Engineer: The target is a glyoxalase from Flavobacteriaceae.

Target sequence: MSVNSRDEKIIQIRPEISSAQVLGDTSSIEAFQNTVLRPLLKFQNEHIVSTFLTELKNKKQDFNQLNNLEKTSSIDNHFKSNMALKQQLLGIVIGLFTAKELITYHKDSSIFNKRIFSMLKERLKDQLISLN

Starting binder sequence: SREIKEALHMVDLLIRRLKRAANDPEELEENREEFKKIARKFYRRLLEFMRSGKGGVEELEKARRELEEIYRKVFGEDVEEDVAAEQ

Predicted complex (target, then binder):
């Protein structure tokens, strides 16, 4: 008889994403990216966006008045130098890892962090910069 | 010019977004027609700037070719032909 655990619930809430699992070899970080990070970032999208916008509001930065080049620079600069925001966003993602995923992450957290920050940055650009 | 710099930036943003959407078929199909509309608009604007003689020809040509390439990869269509069909 299986027992529902926190990890089983965490897996159940994740959206299904058809990963770009290419035919052929996929590196361990690409596998983690496609099977763990992409679903979690999609699930957490509203919290990621809200956390970023709240930070800008708290710093009295009017993001909506910026043109698209300035919006891009704002996002890039926060990921370059706003360590408090980066740690908050990282926590939103890591907080939904399973126990096994957390073990994998801790084996090479520097490399995984770089990938996570890159993905967060690109997601914010997708969500916050209108192309119309 | 400032207008050309902004147009090149917008094309870069679109290309990056299309590359990510290629990995999320549900989101791609939900936004398929919107992405195609935006790509055709940006393609026309690149052509207008190239005809204007205001400089930046190498960067504009590179952006045009990259947009053509990603449009074909993602949609299986030719953006140049789709733009022509709108006339």
């Amino acid at each position: 008889m299986s027992v529902n655990s926190r990890d089983e619930k965490i897996i159940q809430i994740r959206p299904e994403i058809s990963s770009a699992q290419v035919l052929g070899d996929t590196s361990s970080i690409e596998a983690f990216q496609n099977t763990v990070l992409r679903p979690l970032l999609k699930f957490q999208n509203e919290h990621i966006v809200s956390t970023f916008l709240t930070e800008l509001k708290n710093k009295k930065q009017d993001f909506n008045q910026l043109n698209n080049l300035e919006k891009t620079s704002s996002i890039d600069n926060h990921f370059k130098s706003n360590m408090a925001l980066k740690q908050q966003l990282l926590g939103i993602v890591i907080g939904l890892f399973t126990a096994k995923e957390l073990i994998t992450y801790h084996k090479d957290s520097s490399i995984f962090n770089k990938r996570i920050f890159s993905m967060l940055k690109e997601r914010l650009k997708d969500q916050l910069i209108s192309l119309n | 010019s400032r207008e050309i710099k902004e147009a090149l930036h917008m094309v870069d943003l679109l290309i990056r977004r299309l590359k990510r959407a290629a990995n999320d078929p549900e989101e791609l199909e939900e936004n398929r027609e919107e992405f195609k509309k935006i790509a055709r608009k940006f393609y026309r604007r690149l052509l207008e700037f190239m005809r204007s003689g205001k400089g930046g020809v190498e960067e504009l040509e590179k952006a045009r070719r990259e947009l053509e390439e990603i449009y074909r990869k993602v949609f299986g269509e030719d953006v140049e032909e789709d733009v022509a069909a709108e006339q």

Analyst: All structures and outcomes here come from computation, and none has been measured in an experiment.

Engineer: Binder R20, on helix 1, lies against target E122 and D126 and forms salt bridges with both. What does R20->L do?

Analyst: It is expected to reduce affinity. Leucine still touches target D126, but the salt bridges go, as does one between binder E26 and target K42. This acidic patch probably needs a positive partner. The starting design remains the parent, the best so far, on which the next swap is made.

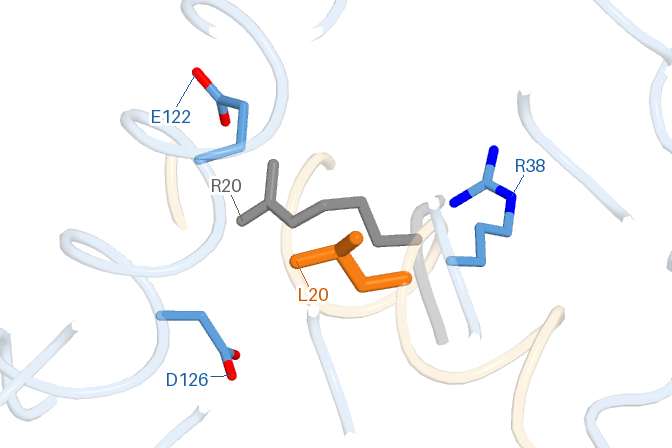
R20->L near target R38, E122 and D126, with the old side chain gray, the new one orange and target residues blue. In every panel, a dashed line is a polar contact in that particular model; the discussion ignores those that don't recur across predictions.

Engineer: Binder L13, also on helix 1, nestles against target I129 and L131. How does L13->Q fare?

Analyst: The modelled interface deteriorates. Glutamine only grazes those residues and their neighbours, and binder R17 loses its hydrogen bond to the backbone of target K125. A polar amide is likely a poor match for two hydrophobic side chains, so L13 stays.

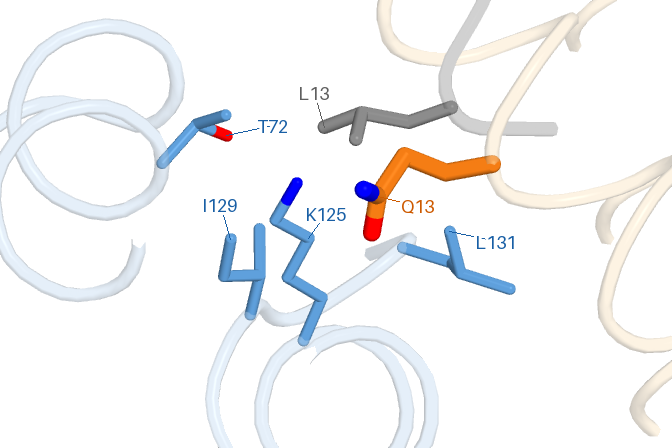
L13->Q with target T72, K125, I129 and L131.

Engineer: On helix 2, binder K41 just brushes target L131 and N132. What about K41->F?

Analyst: That is expected to reduce affinity sharply. The binder no longer has a reliable predicted placement, so there are no new contacts to explain the result. A rigid ring may suit the end of the target chain less well than a flexible lysine, which is kept.

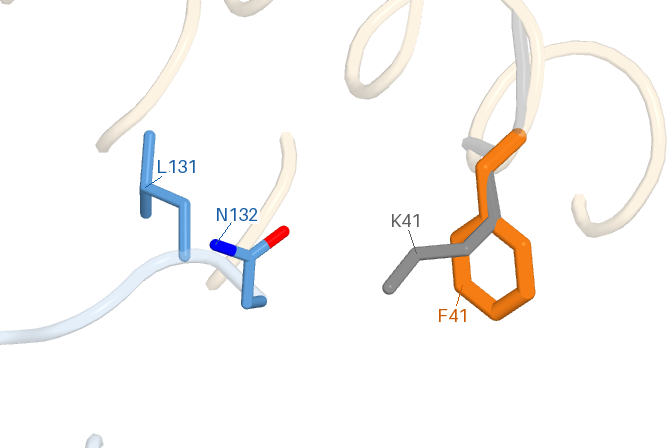
K41->F laid onto the parent's pose, beside target L131 and N132.

Engineer: Binder H9, on helix 1, touches target L69 and T72 and hydrogen bonds to the threonine. What happens with H9->A?

Analyst: The modelled interface holds about level. Alanine keeps only a faint touch on target L69. Elsewhere, binder L13 gains contact with target K125, while binder R20 leaves target E122 and comes near the like charge of target R123. The histidine's hydrogen bond seems dispensable here, but with nothing gained, the parent stands.

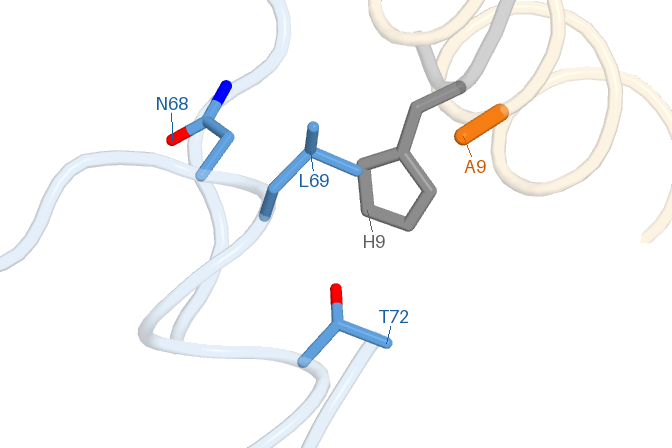
H9->A with target N68, L69 and T72.

Engineer: Next door, binder M10 rests against target N68 and L131. What comes of M10->N?

Analyst: This swap is expected to enhance affinity. Asparagine hydrogen bonds to target N68, and binder E6, H9 and K41 gain contacts with target N67, N68 and N132, respectively. Binder R17 loses a backbone hydrogen bond to target D126, and binder E26 its salt bridge. A short amide plausibly pairs well with the target's own amide and lets the helix settle. This design becomes the parent.

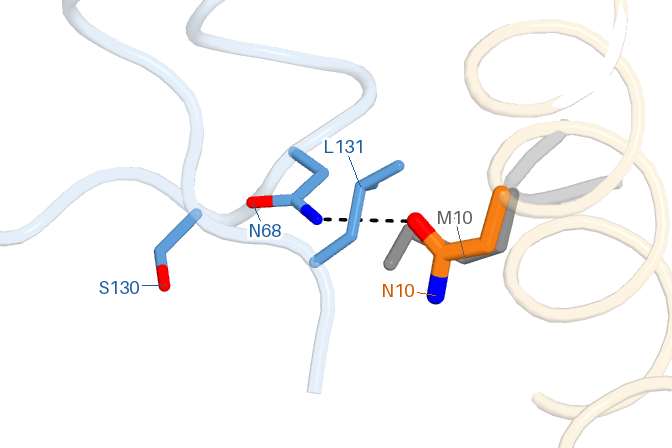
M10->N with target N68, S130 and L131.

Engineer: Binder E6, early in helix 1, now hydrogen bonds to target N67. And E6->L?

Analyst: The modelled interface improves. Leucine gives up the hydrogen bond and leans on target L69. Covering a hydrophobic side chain may be worth more than a polar bond that water can readily replace, although later models put this leucine against target N67. L6 joins N10 in the parent.

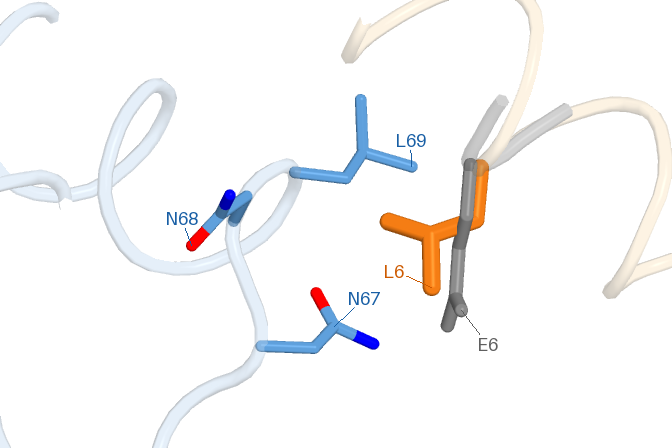
E6->L with target N67, N68 and L69.

Engineer: In the binder, L13 touches target L131, R20 forms a salt bridge with target D126, and E26, on helix 2, skims target K42. What does L13->I/R20->P/E26->L give?

Analyst: A large deterioration of the modelled interface. The binder shifts, and its P25 loses target S18. Isoleucine still meets target L131, but neither the proline nor the new leucine holds a lasting contact. Proline removes a charge and tends to disrupt helices, making it a suspect, though the swaps cannot be judged separately. None is kept.

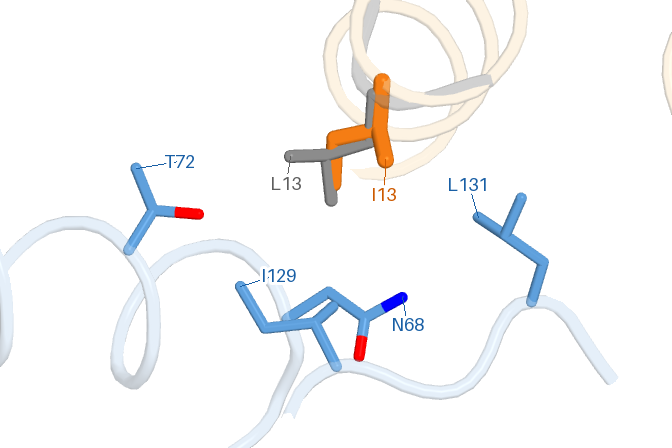
The L13->I swap with target N68, T72, I129 and L131.

Engineer: Binder N10 hydrogen bonds to target N68. How does N10->Q compare?

Analyst: It is expected to reduce affinity. Glutamine makes only glancing contact with target N68 and L131, without the hydrogen bond. The amide is the same but sits one carbon farther out, so reach appears to matter. The parent keeps asparagine.

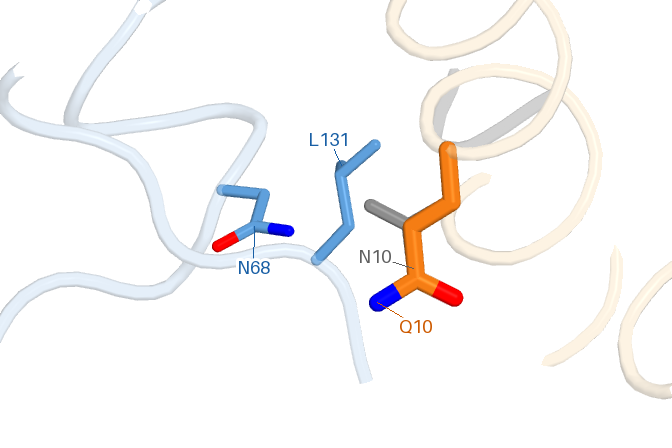
N10->Q with target N68 and L131.

Engineer: Binder N23, at the end of helix 1, lightly touches target S18. Binder L18, on the same helix, and V57, on helix 3, have no consistent target contact. What about L18->I/N23->E/V57->Q?

Analyst: Together they are expected to enhance affinity. E23 makes backbone hydrogen bonds with target S19 and R38, plus a salt bridge to R38, while I18 and Q57 stay clear of the target. Binder R20 and D24 gain contact with target E122 and I17, respectively, and binder R16 loses a salt bridge to E122. A better seated helix end could explain the gain, but no single swap can claim it. All three enter the parent.

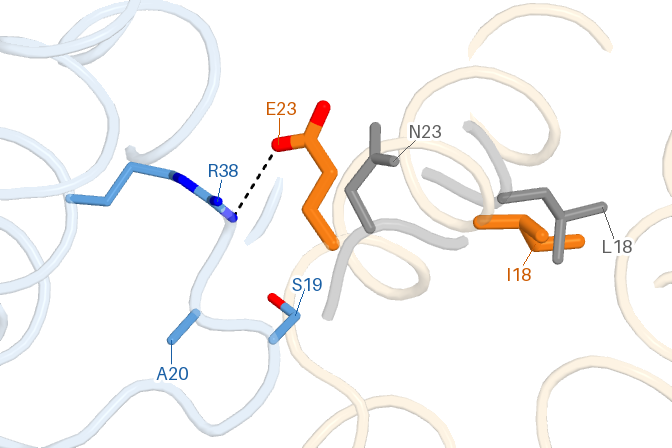
N23->E and L18->I with target S19, A20 and R38.

Engineer: Binder R17, midway along helix 1, lies against target D126 and L131, forms a salt bridge with D126, and hydrogen bonds to the backbone of target K125 and I129. What does R17->F do?

Analyst: The modelled interface deteriorates. The ring contacts target K125, D126 and L131, but offers neither a charge nor a hydrogen bond donor. Filling the space is apparently not enough where a carboxylate and backbone oxygens need partners. R17 stays.

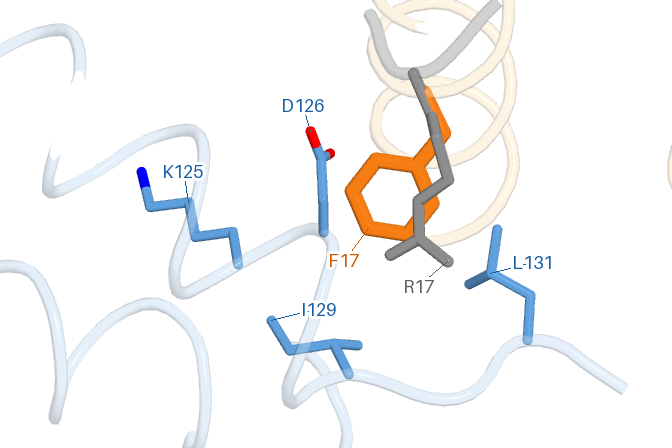
R17->F with target K125, D126, I129 and L131.

Engineer: Binder K5, near the start of helix 1, grazes target L69. What if the charge is reversed with K5->E?

Analyst: Predicted affinity is essentially unchanged. Glutamate sits more closely against target L69, and binder L6 picks up target N68. Neither residue at position 5 forms a salt bridge with the target, which may be why the sign matters little. The parent is retained.

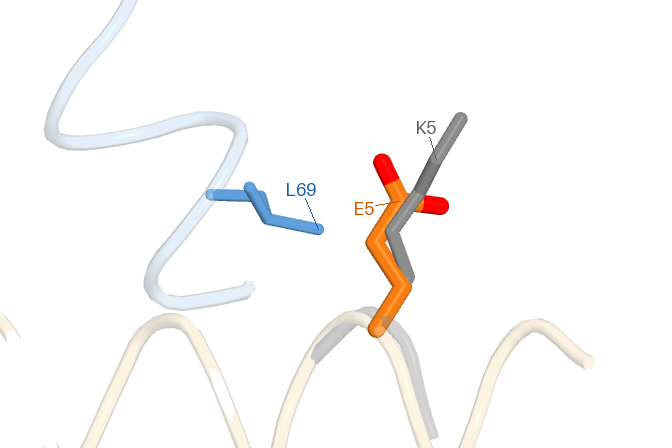
K5->E beside target L69.

Engineer: Binder R16, on helix 1, has only marginal contact with target E122. How does R16->Y fare?

Analyst: Tyrosine is expected to reduce affinity. It lies against target E122, and binder L6 gains target N68. However, binder E23 loses its backbone hydrogen bond to target R38, and binder D24 loses target I17 and K42. Those losses, or the removal of a positive charge near E122, may outweigh the added contact. The swap is dropped.

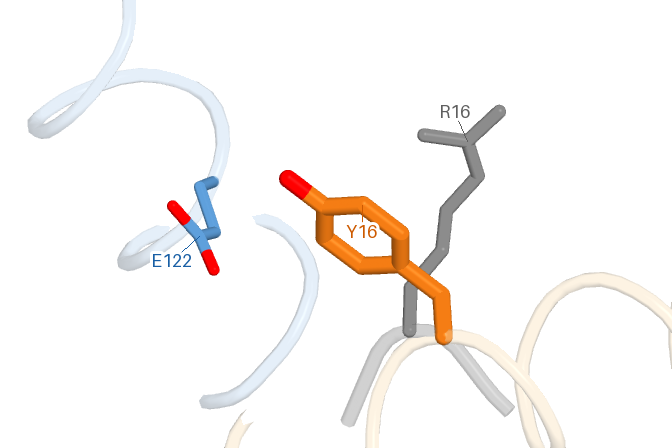
R16->Y beside target E122.

Engineer: Binder E23 has its salt bridge to target R38 and backbone hydrogen bonds with target S19 and R38. What happens with E23->Q?

Analyst: The modelled interface neither improves nor deteriorates appreciably. Glutamine keeps the backbone hydrogen bonds and loses the salt bridge. This suggests that the charge contributes little, and that the earlier three-swap gain did not depend on it. The parent keeps E23.

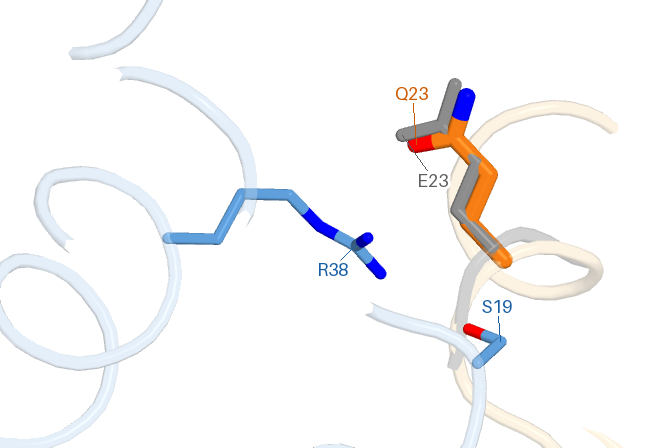
E23->Q with target S19 and R38.

Engineer: Back at binder R16, with its light touch on target E122, what does R16->V give?

Analyst: A deterioration of the modelled interface. Valine also just brushes target E122, and binder L6 gains target N68, so the contacts do not explain it. Both a large and a small neutral residue fall short here, which hints that arginine's charge helps even at a distance. Valine is also a weaker helix former. R16 remains.

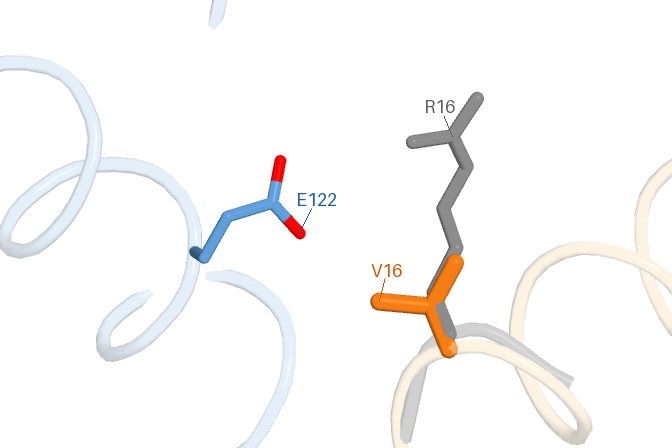
R16->V beside target E122.

Engineer: Binder R20 currently rests against target E122 and forms salt bridges with it and target D126. What about R20->F?

Analyst: Phenylalanine is expected to reduce affinity. It touches target E122, but the salt bridges from this position vanish. Binder R16 pairs with E122 instead, coming close to the positive target K125, and binder E23 loses its backbone hydrogen bond to target R38. As with leucine, hydrophobic contact seems unable to replace the charge. The parent is unchanged.

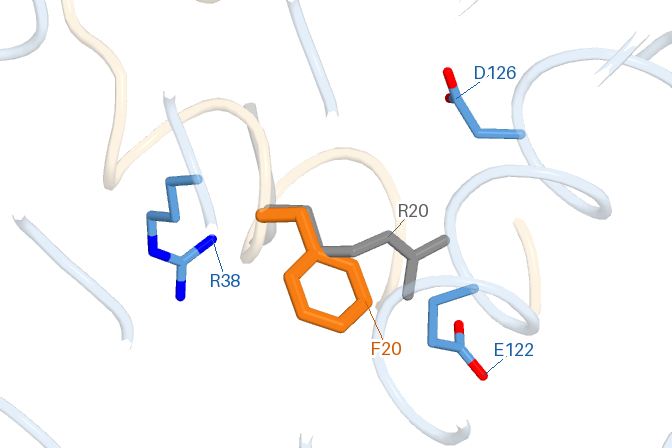
R20->F with target R38, E122 and D126.

Engineer: Binder L6 touches target N67. Binder H9 contacts target N68, L69 and T72, hydrogen bonding to T72. Binder D24, in the loop after helix 1, meets target I17 and forms a salt bridge with target K42. What comes of L6->H/H9->L/D24->W?

Analyst: The modelled interface deteriorates severely, and the binder's position becomes too uncertain to read contacts from. Altering both ends of the binding surface at once may remove too much support, but the blame cannot be assigned to one swap. All are discarded.

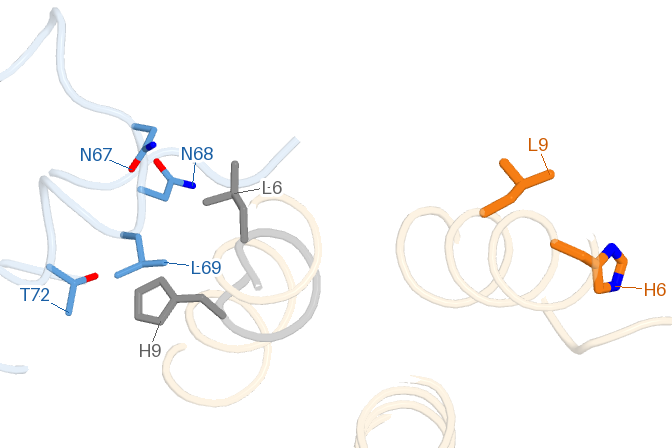
H9->L and L6->H laid onto the parent's pose, with target N67, N68, L69 and T72.

Engineer: Binder R17 pairs with target D126, touches target L131 and bonds to the backbone of target K125 and I129. How does R17->Y do?

Analyst: It is expected to reduce affinity greatly. Tyrosine contacts target K125, D126 and L131 and keeps a hydrogen bond to the K125 backbone. The salt bridge and the bond to target I129 disappear, and binder L6 loses target N67. Both aromatic swaps suggest that the site needs arginine's charge and multiple donors, though the contacts do not show why tyrosine fares worse than phenylalanine. The arginine is kept.

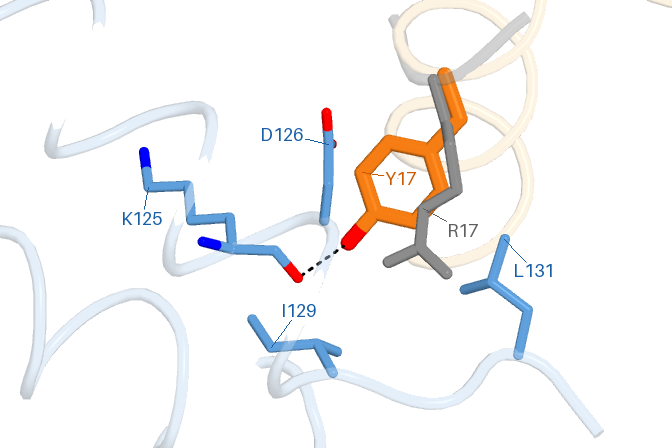
R17->Y with target K125, D126, I129 and L131.

Engineer: Binder N10 has its hydrogen bond to target N68. What does N10->Y do there?

Analyst: The modelled interface deteriorates markedly. The ring lies against target N68 without the hydrogen bond. Binder L6 loses target N67, and binder K41 loses a hydrogen bond to the backbone of target N132. Methionine, glutamine and tyrosine all trail asparagine, so the site probably favors a short side chain that can bond to N68. N10 stays.

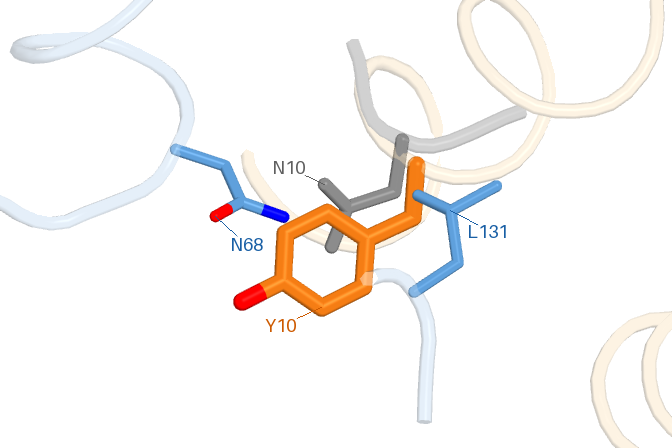
N10->Y with target N68 and L131.

Engineer: Binder D24 sits against target I17 and forms a salt bridge with target K42. What about D24->Y?

Analyst: That swap is expected to reduce affinity. Tyrosine touches both residues, but the salt bridge is gone, and neighbouring binder E23 loses its backbone hydrogen bonds with target S19 and R38. The small acidic residue likely both complements the lysine and lets the loop sit close. The parent keeps D24.

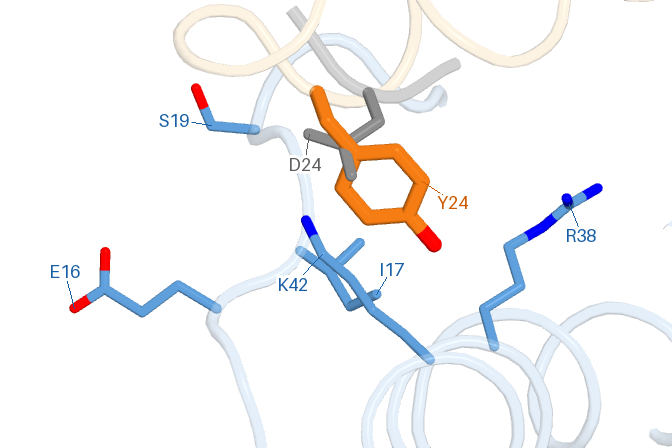
D24->Y with target E16, I17, S19, R38 and K42.

Engineer: Which design comes out best overall?

Analyst: The one carrying E6->L/M10->N/L18->I/N23->E/V57->Q. It is expected to enhance affinity greatly over the start, and its interface is predicted with confidence.

Final binder sequence: SREIKLALHNVDLLIRRIKRAAEDPEELEENREEFKKIARKFYRRLLEFMRSGKGGQEELEKARRELEEIYRKVFGEDVEEDVAAEQ

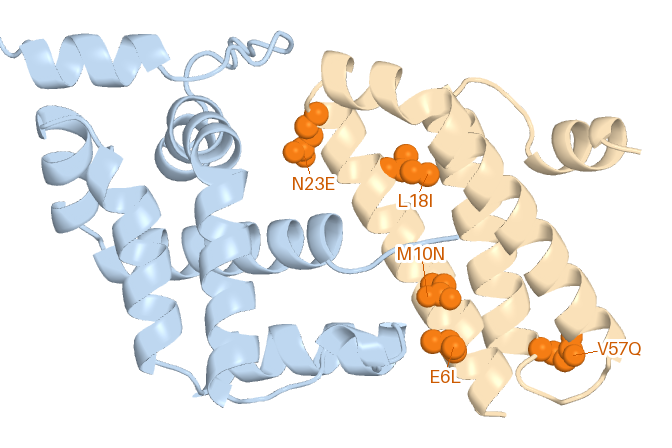
The whole final complex, with the target pale blue, the binder pale orange and side chains that differ from the start as orange spheres.

Engineer: So what does this target want from a binder?

Analyst: The predictions favor a hydrophobic centre flanked by well placed polar groups. Binder L13, L14, I38 and F42 gather around target L131, though of these only L13 was varied. Binder R17 and R20 supply positive charge to the acidic patch of target D126 and E122, with R17 also bonding to the target backbone, and R16 is best kept nearby.

Near target N67 to L69, the models prefer leucine at binder position 6 and a short amide at 10. At the other end, they favor aspartate at binder position 24 facing target K42, and glutamate or glutamine at 23 for backbone hydrogen bonds with target S19 and R38. Binder K41 suits target N132, while binder positions 5 and 9 each tolerate the single swap tried.

The predictions argue against trading the binder's interface arginines for neutral side chains, making position 13 polar, lengthening position 10, or putting aromatic rings at 24 or 41. Added bulk repeatedly fails to make up for a lost charge pair or hydrogen bond.